The binder covers a largely helical patch on nuclear transport factor 2, where exposed polar and charged side chains border nonpolar ones and a few strand and loop residues complete the surface. It is a 68-residue minibinder that lays two helices across this patch.

Target sequence: MSLNPQYEDIGKGFVQQYYAIFDDPANRANVVNFYSATDSFMTFEGHQIQGAPKILEKVQSLSFQKITRVITTVDSQPTFDGGVLINVLGRLQTDEDQPHAYIQTFVLKPVGGSFFVQHDIFRLSLHDV

Starting binder: SLRARIRQYEDHLEFYRKLLGKAQRAHAEAEAAGDKEDAEAQQAIINFVQQMIGMNETMLSQARRALQ

A model of the two together, with the target as the first chain:
């Protein structure tokens, strides 16, 4: 059994670092370093993307100059393989657009004596059916 | 702003340094107990936190130079 004994702190630490990089346009591309070239999956507003090179392309395709982010909560759970499941609930405003609620889920997987983002799911909370 | 980012990086570093100390103590306890599985888990946490510290130190240094 290899549950991560520090899963709350790892989750909080990851989220604050990820958004510190992502929310700065000059640094945003550096989030790619959290992903595996082959084993990372991103679902961004329903679009499924696999691997760090394609994830980088998606991240770089986002064109906004300013992000205002308010995190409501970060929930973390240990996974059976020593990873961390992370759920972020918050609000996001790009440039001067209307703010939107969002949910983002990360799964960190231990590999080679550290962690990478194995899963990343991002959704704006829109009620358009 | 640049000053808000400097404060953010400084707050992050304080958080990570505390977490590093906690993980290092837990690692030492696991090694003393002969618990190889827990020692490996704590080593992965140490490596992760050291990476986060390195990233924040770089970003902080760059932000401070830009402020000059």
């Amino acid at each position: 059994m290899s549950l991560n004994p520090q899963y709350e702190d790892i989750g909080k630490g990851f989220v604050q670092q990820y958004y510190a990089i992502f929310d700065d346009p000059a640094n945003r591309a550096n989030v790619v370093n959290f992903y595996s070239a082959t084993d990372s999956f991103m679902t961004f507003e329903g679009h499924q993307i696999q691997g760090a090179p394609k994830i980088l392309e998606k991240v770089q395709s986002l064109s906004f100059q300013k992000i205002t982010r308010v995190i409501t909560t970060v929930d973390s759970q240990p996974t059976f393989d020593g990873g961390v499941l992370i759920n972020v609930l918050g609000r996001l405003q790009t440039d001067e657009d209307q703010p939107h609620a969002y949910i983002q889920t990360f799964v960190l997987k231990p590999v080679g004596g550290s962690f990478f983002v194995q899963h990343d799911i991002f959704r704006l909370s829109l009620h358009d059916v | 702003s640049l000053r808000a980012r400097i404060r953010q990086y400084e707050d992050h570093l304080e958080f990570y340094r505390k977490l590093l100390g906690k993980a290092q103590r837990a690692h030492a306890e696991a090694e003393a107990a002969g618990d190889k599985e827990d020692a490996e888990a704590q080593q992965a946490i140490i490596n992760f936190v050291q990476q986060m510290i390195g990233m924040n130190e770089t970003m902080l240094s760059q932000a401070r130079r830009a402020l000059q």

All structures and outcomes here come from computation, and none was measured in an experiment. Each variant is built on and compared with the template, meaning the best design so far, which at first is the starting binder.

Q: Binder L67, at the end of helix 2, has no lasting contact with the target. What does L67A do?

A: Predicted binding is essentially unchanged, so the template stays. Alanine makes no steady contact either, and the position probably lies too far from the interface to matter.

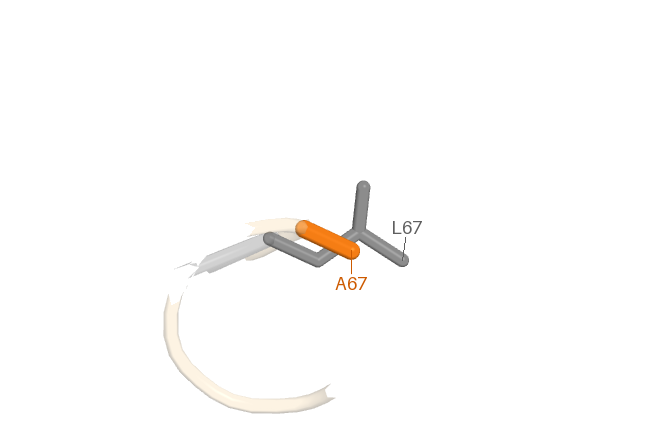
L67A, with the old side chain in gray and the new in orange; target residues, blue in close-ups, are too distant to appear here. Dashes in these pictures mark polar contacts in a single prediction; some don't hold up in repeat predictions, and the text doesn't count them.

Q: M59, on binder helix 2, rests against target I21. How does M59L fare?

A: By the model, it is about as likely to bind, and it is not kept. Leucine meets target A20 and N27 instead. Binder Q62 gains a hydrogen bond to target N27 while binder N56 loses its bond to target Q17, which may be an even trade.

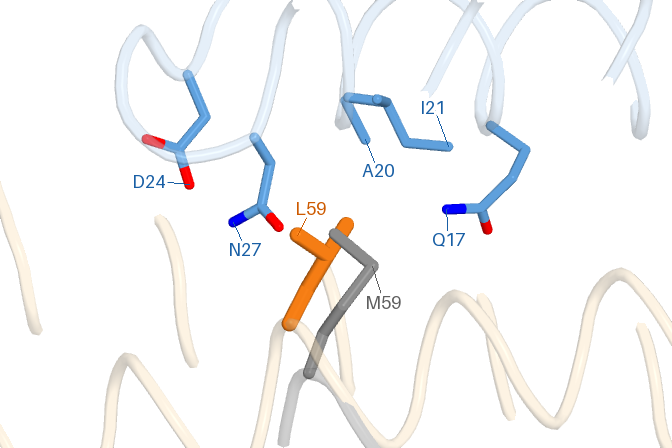
M59L beside target A20, I21 and N27.

Q: On helix 2, binder A44 touches target G113, and binder M55 touches target F34. What happens with A44L and M55R?

A: Predicted binding holds level, and the template is retained. L44 spreads over target P110, G113, S114 and F115, while R55 lies against target Q17 and F34. Binder M52 and M59 lose their contacts with target F34 and I21, respectively, perhaps offsetting the gains.

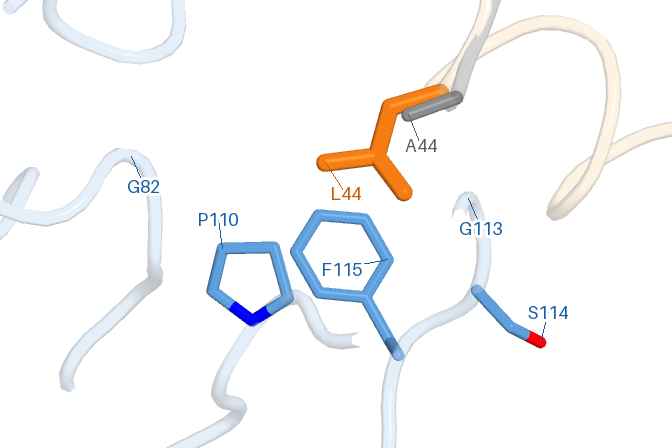
A44L with target P110, G113, S114 and F115.

Q: R5, on binder helix 1, forms a salt bridge with target D24, while binder E37 on helix 2 grazes target M1 and S2. What about R5K with E37W?

A: The model sees little difference, and neither mutation is adopted. Lysine preserves the positive charge and the salt bridge, which likely suffices, and tryptophan finds no stable partner.

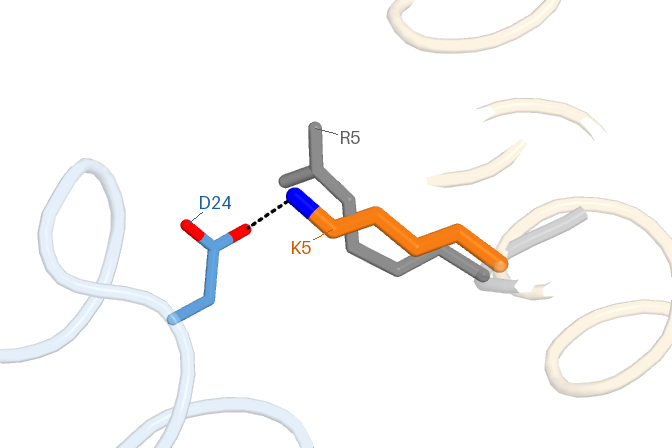
R5K next to target D24.

Q: Binder H12, on helix 1, sits against target Q16. What is the effect of H12T?

A: Predicted binding is far weaker, so histidine stays. Threonine only brushes target Q16 and Q17. Its short, branched side chain probably lacks the reach to fill this space, and it is also a poor fit for helices in general.

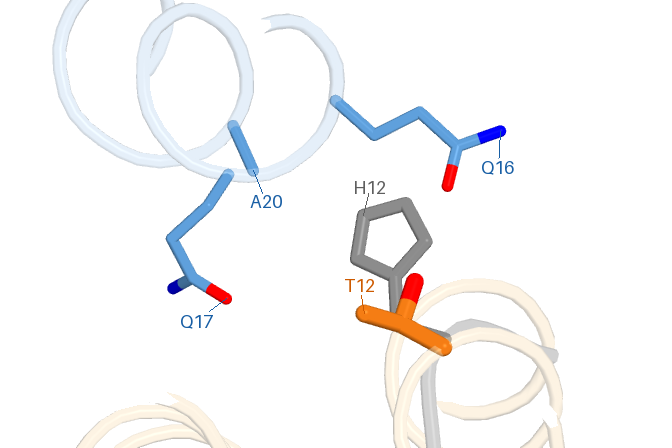
H12T with target Q16, Q17 and A20.

Q: On helix 1, binder F15 covers target D9, K12 and G13, and binder K22 touches target Q6 and forms a salt bridge with D9. What follows from F15Y and K22R?

A: The variant is no more or less likely to bind, by the model, and is set aside. Tyrosine hydrogen-bonds to the side chain and backbone of target D9 and still touches K12, while arginine keeps the salt bridge. The new bonds may simply compensate for lost packing.

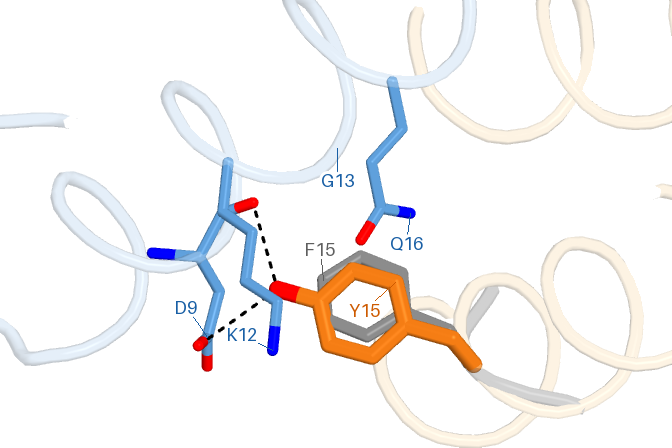
F15Y with target D9, K12 and G13.

Q: N47, on binder helix 2, hydrogen-bonds to the backbone of target G113. How does N47S compare?

A: Predicted binding is about the same, leaving the template as it is. Serine makes the same bond to this loop, so either polar side chain seems adequate.

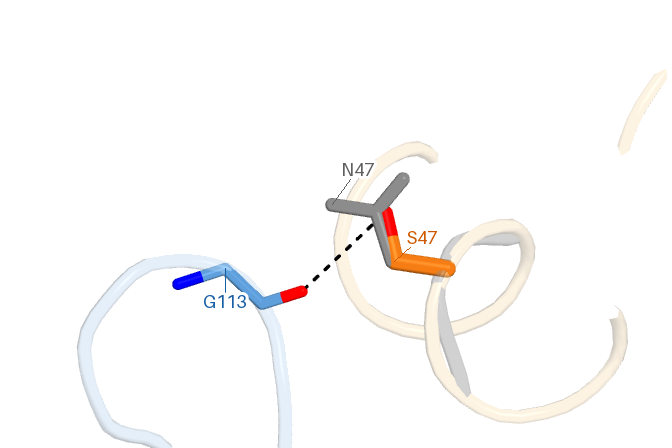
N47S beside target G113.

Q: Binder F48, on helix 2, nestles against target I10, F14 and F115. What does F48V do?

A: By the model, this variant is much less likely to bind, and it is dropped. Valine touches target S114 and F115 but no longer reaches I10 or F14. It probably leaves empty much of the hydrophobic space that the ring fills.

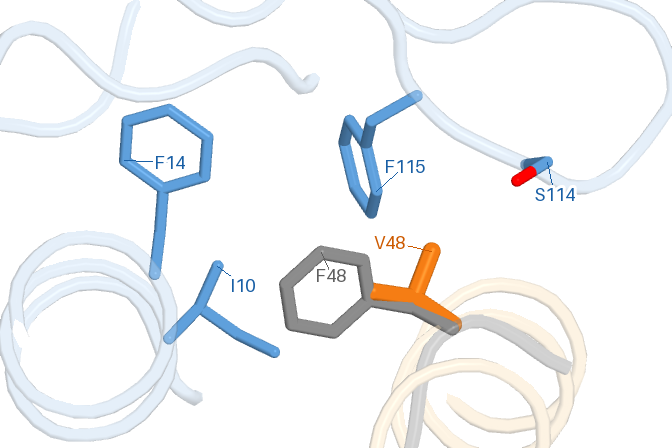
F48V among target I10, F14, S114 and F115.

Q: Binder Q8 on helix 1 skims target A20, and binder Q43 on helix 2 skims target G113. What comes of Q8W with Q43T?

A: Predicted binding is weaker, and both glutamines stay. Tryptophan lies against target Q16 and A20, threonine remains marginal, and binder M52 loses target F34. With contacts also gained elsewhere, the decline has no clear explanation, and neither mutation can be singled out.

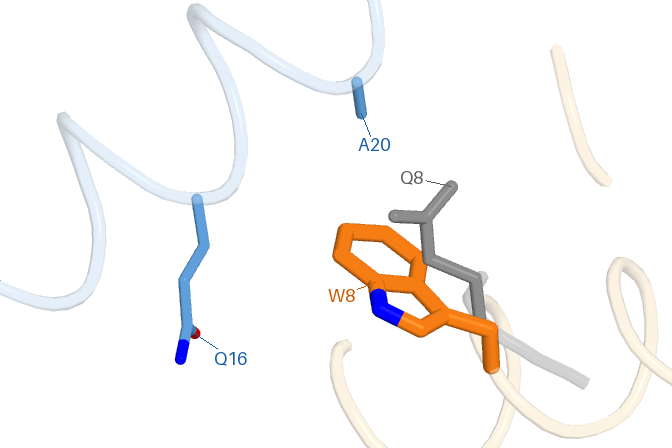
Q8W with target Q16 and A20.

Q: Binder H12 leans on target Q16, and binder K22 engages target Q6 and D9. How do H12Q and K22H fare together?

A: There is no real change in predicted binding, or in the template. Glutamine maintains the contact with target Q16, plausibly because it has the reach that threonine lacks. H22 touches target Q6 but gives up the salt bridge, which appears dispensable in this pairing.

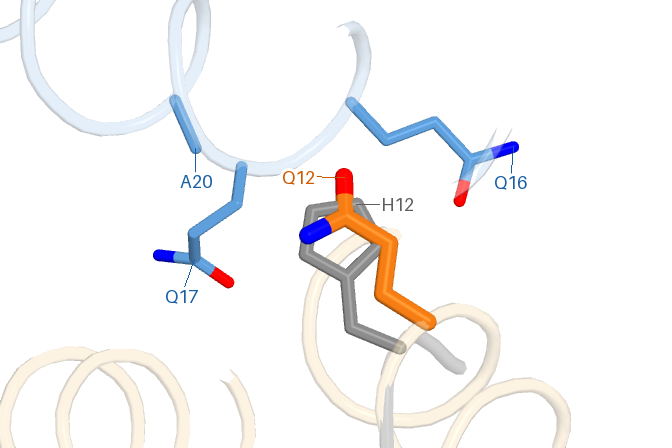
H12Q with target Q16, Q17 and A20.

Q: The ring of binder F15 lies over target D9, K12 and G13. What happens with F15Q?

A: Predicted binding is stronger, and this variant becomes the template. Glutamine hydrogen-bonds to target Q16, binder Y16 gains contact with target Q17, and binder L19 reaches target I10. The amide's new bond is a plausible contributor, perhaps helped by a small adjustment of helix 1.

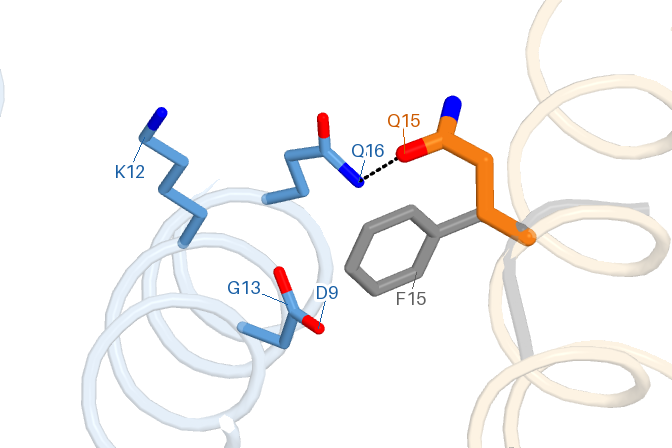
F15Q with target D9, K12, G13 and Q16.

Q: Binder Y16, on helix 1, touches and hydrogen-bonds to target G13 and Q17, while binder Q62 on helix 2 just reaches target N27. What do Y16K and Q62M do?

A: They leave the design about as likely to bind, by the model, and are not carried forward. Lysine still touches and bonds to target Q17, although binder N56 loses its own bond there, and M62 has no steady contact. The tyrosine ring seems replaceable.

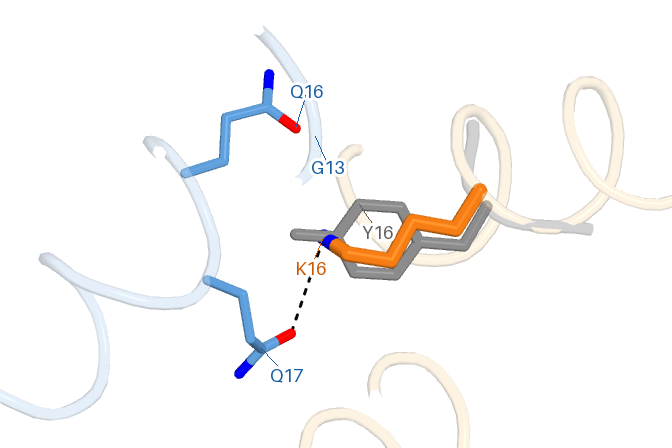
Y16K with target G13, Q16 and Q17.

Q: Binder Y16 bonds to target G13 and Q17, and binder M59 now rests on target A20 and I21. What about Y16L with M59L?

A: By the model, the pair makes binding more likely, and both mutations enter the template. L16 only grazes target G13 and Q17, while L59 covers target A20, I21 and N27. Binder H12 gains contact with target G13 and hydrogen bonds to Q17, and binder Q15 loses its bond to target Q16.

A smaller residue at position 16 may let the histidine settle against the target helix. M59L alone is neutral on the earlier template, but Y16L is not tested alone, so the credit belongs to the pair.

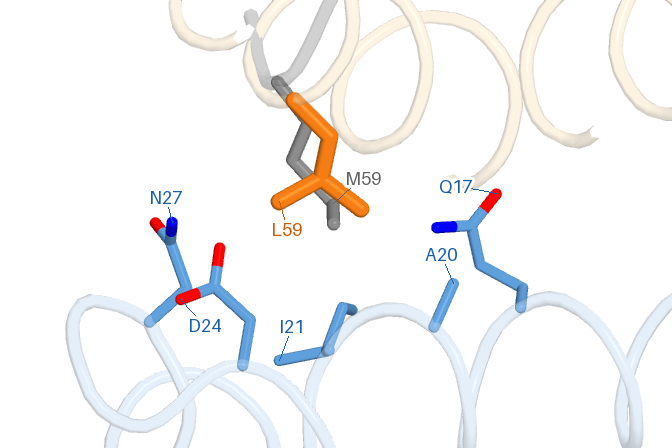
M59L with target Q17, A20, I21 and N27.

Q: I45, on binder helix 2, contacts target I10 and F115. What is the result of I45T?

A: Predicted binding is comparable, and isoleucine stays. Threonine keeps target I10, loses F115 and hydrogen-bonds to target N4, so a polar contact may make up for a nonpolar one.

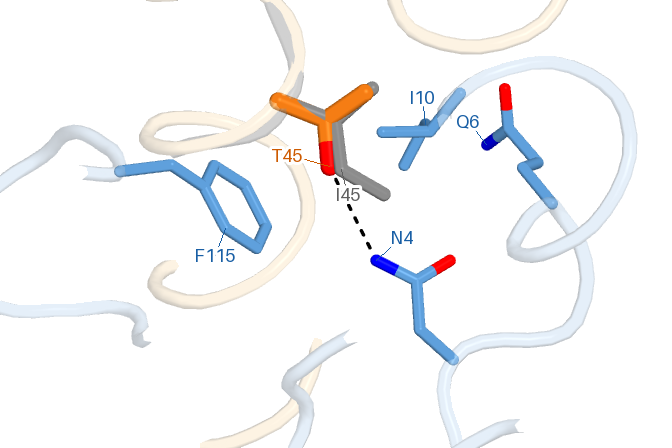
I45T with target N4, I10 and F115.

Q: On helix 1, binder Q15 now has no steady partner, and binder A23 lightly touches target Q6. How do Q15F and A23R fare?

A: Predicted binding strengthens, and the template takes both. The restored phenylalanine covers target D9, K12 and G13, and the long arginine hydrogen-bonds to target Q6. Elsewhere, binder Y9 gains target A20, while binder L19 and F48 lose target I10.

Because the glutamine has already lost its hydrogen bond in this background, replacing it may cost little. The separate contributions of the two mutations are unknown.

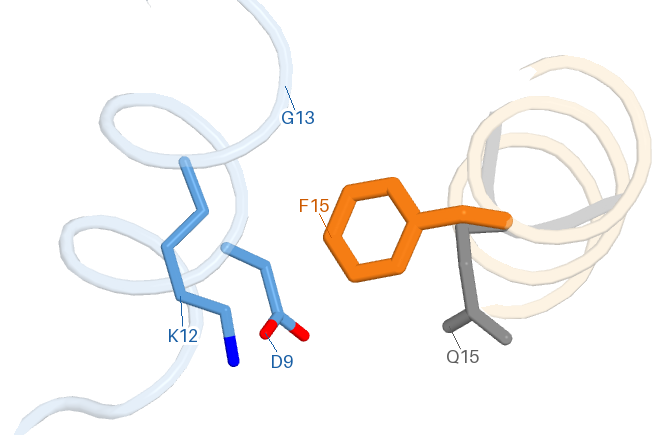
Q15F with target D9, K12 and G13.

Q: Binder H12 now touches target G13, Q16 and Q17, with hydrogen bonds to G13 and Q17. Binder M52, on helix 2, fits against target G13, F14, Q17 and F34. What do H12Y and M52V do?

A: The variant is far less likely to bind, by the model, so the template stands. It cannot be placed reliably on the target, which leaves its contacts unknown. Tyrosine may be too bulky for the histidine's site and valine too short for the methionine's, but either or both could be responsible.

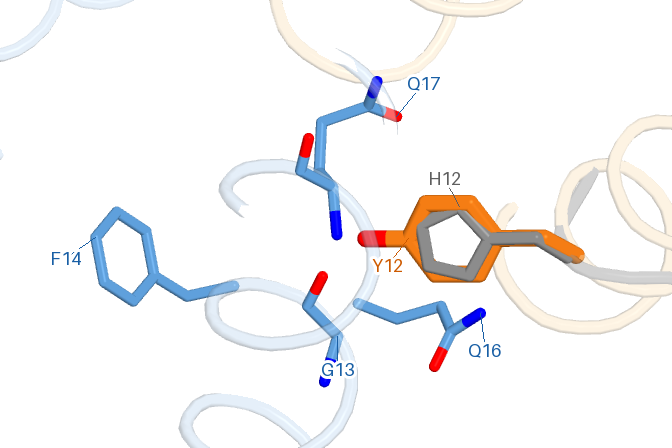
H12Y, laid onto the template's pose, with target G13, F14, Q16 and Q17.

The best design overall carries Y16L, A23R and M59L, with position 15 back at its original phenylalanine. Its predicted binding is far stronger than that of the starting binder, and its interface is modelled with confidence.

Final binder: SLRARIRQYEDHLEFLRKLLGKRQRAHAEAEAAGDKEDAEAQQAIINFVQQMIGMNETLLSQARRALQ

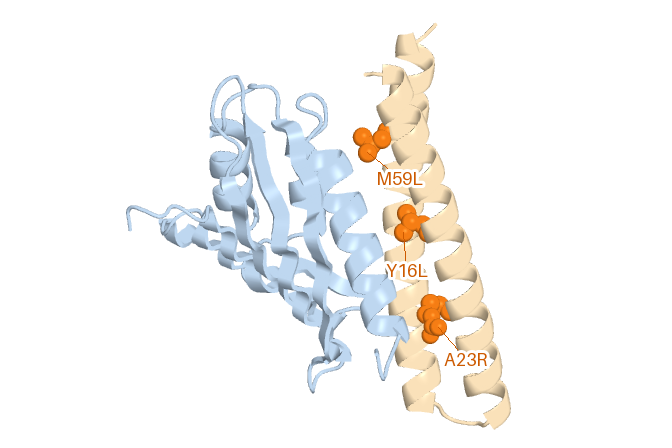
The whole final complex, with the target in pale blue, the binder in pale orange and side chains that differ from the start as orange spheres.

For this target, the predictions favor a large hydrophobic side chain at binder position 48, where phenylalanine meets target F14, F34, L108 and F115. They also favor a medium-length polar residue at position 12, where histidine hydrogen-bonds to target G13 and Q17 and glutamine is tolerated on the starting template. Nonpolar M52, M55 and L59 extend the binder's contact along the target from F14 and F34 to A20 and I21. Leucine at binder position 16 is favored together with L59, as is phenylalanine at 15 together with R23, although glutamine at 15 does better in the starting background.

Around the edge, the predictions allow more choice: arginine or lysine at binder position 5 facing target D24, asparagine or serine at 47 facing the backbone of target G113, and isoleucine or threonine at 45. They disfavor short, branched replacements at binder positions 12 and 48, along with the pairs H12Y with M52V and Q8W with Q43T.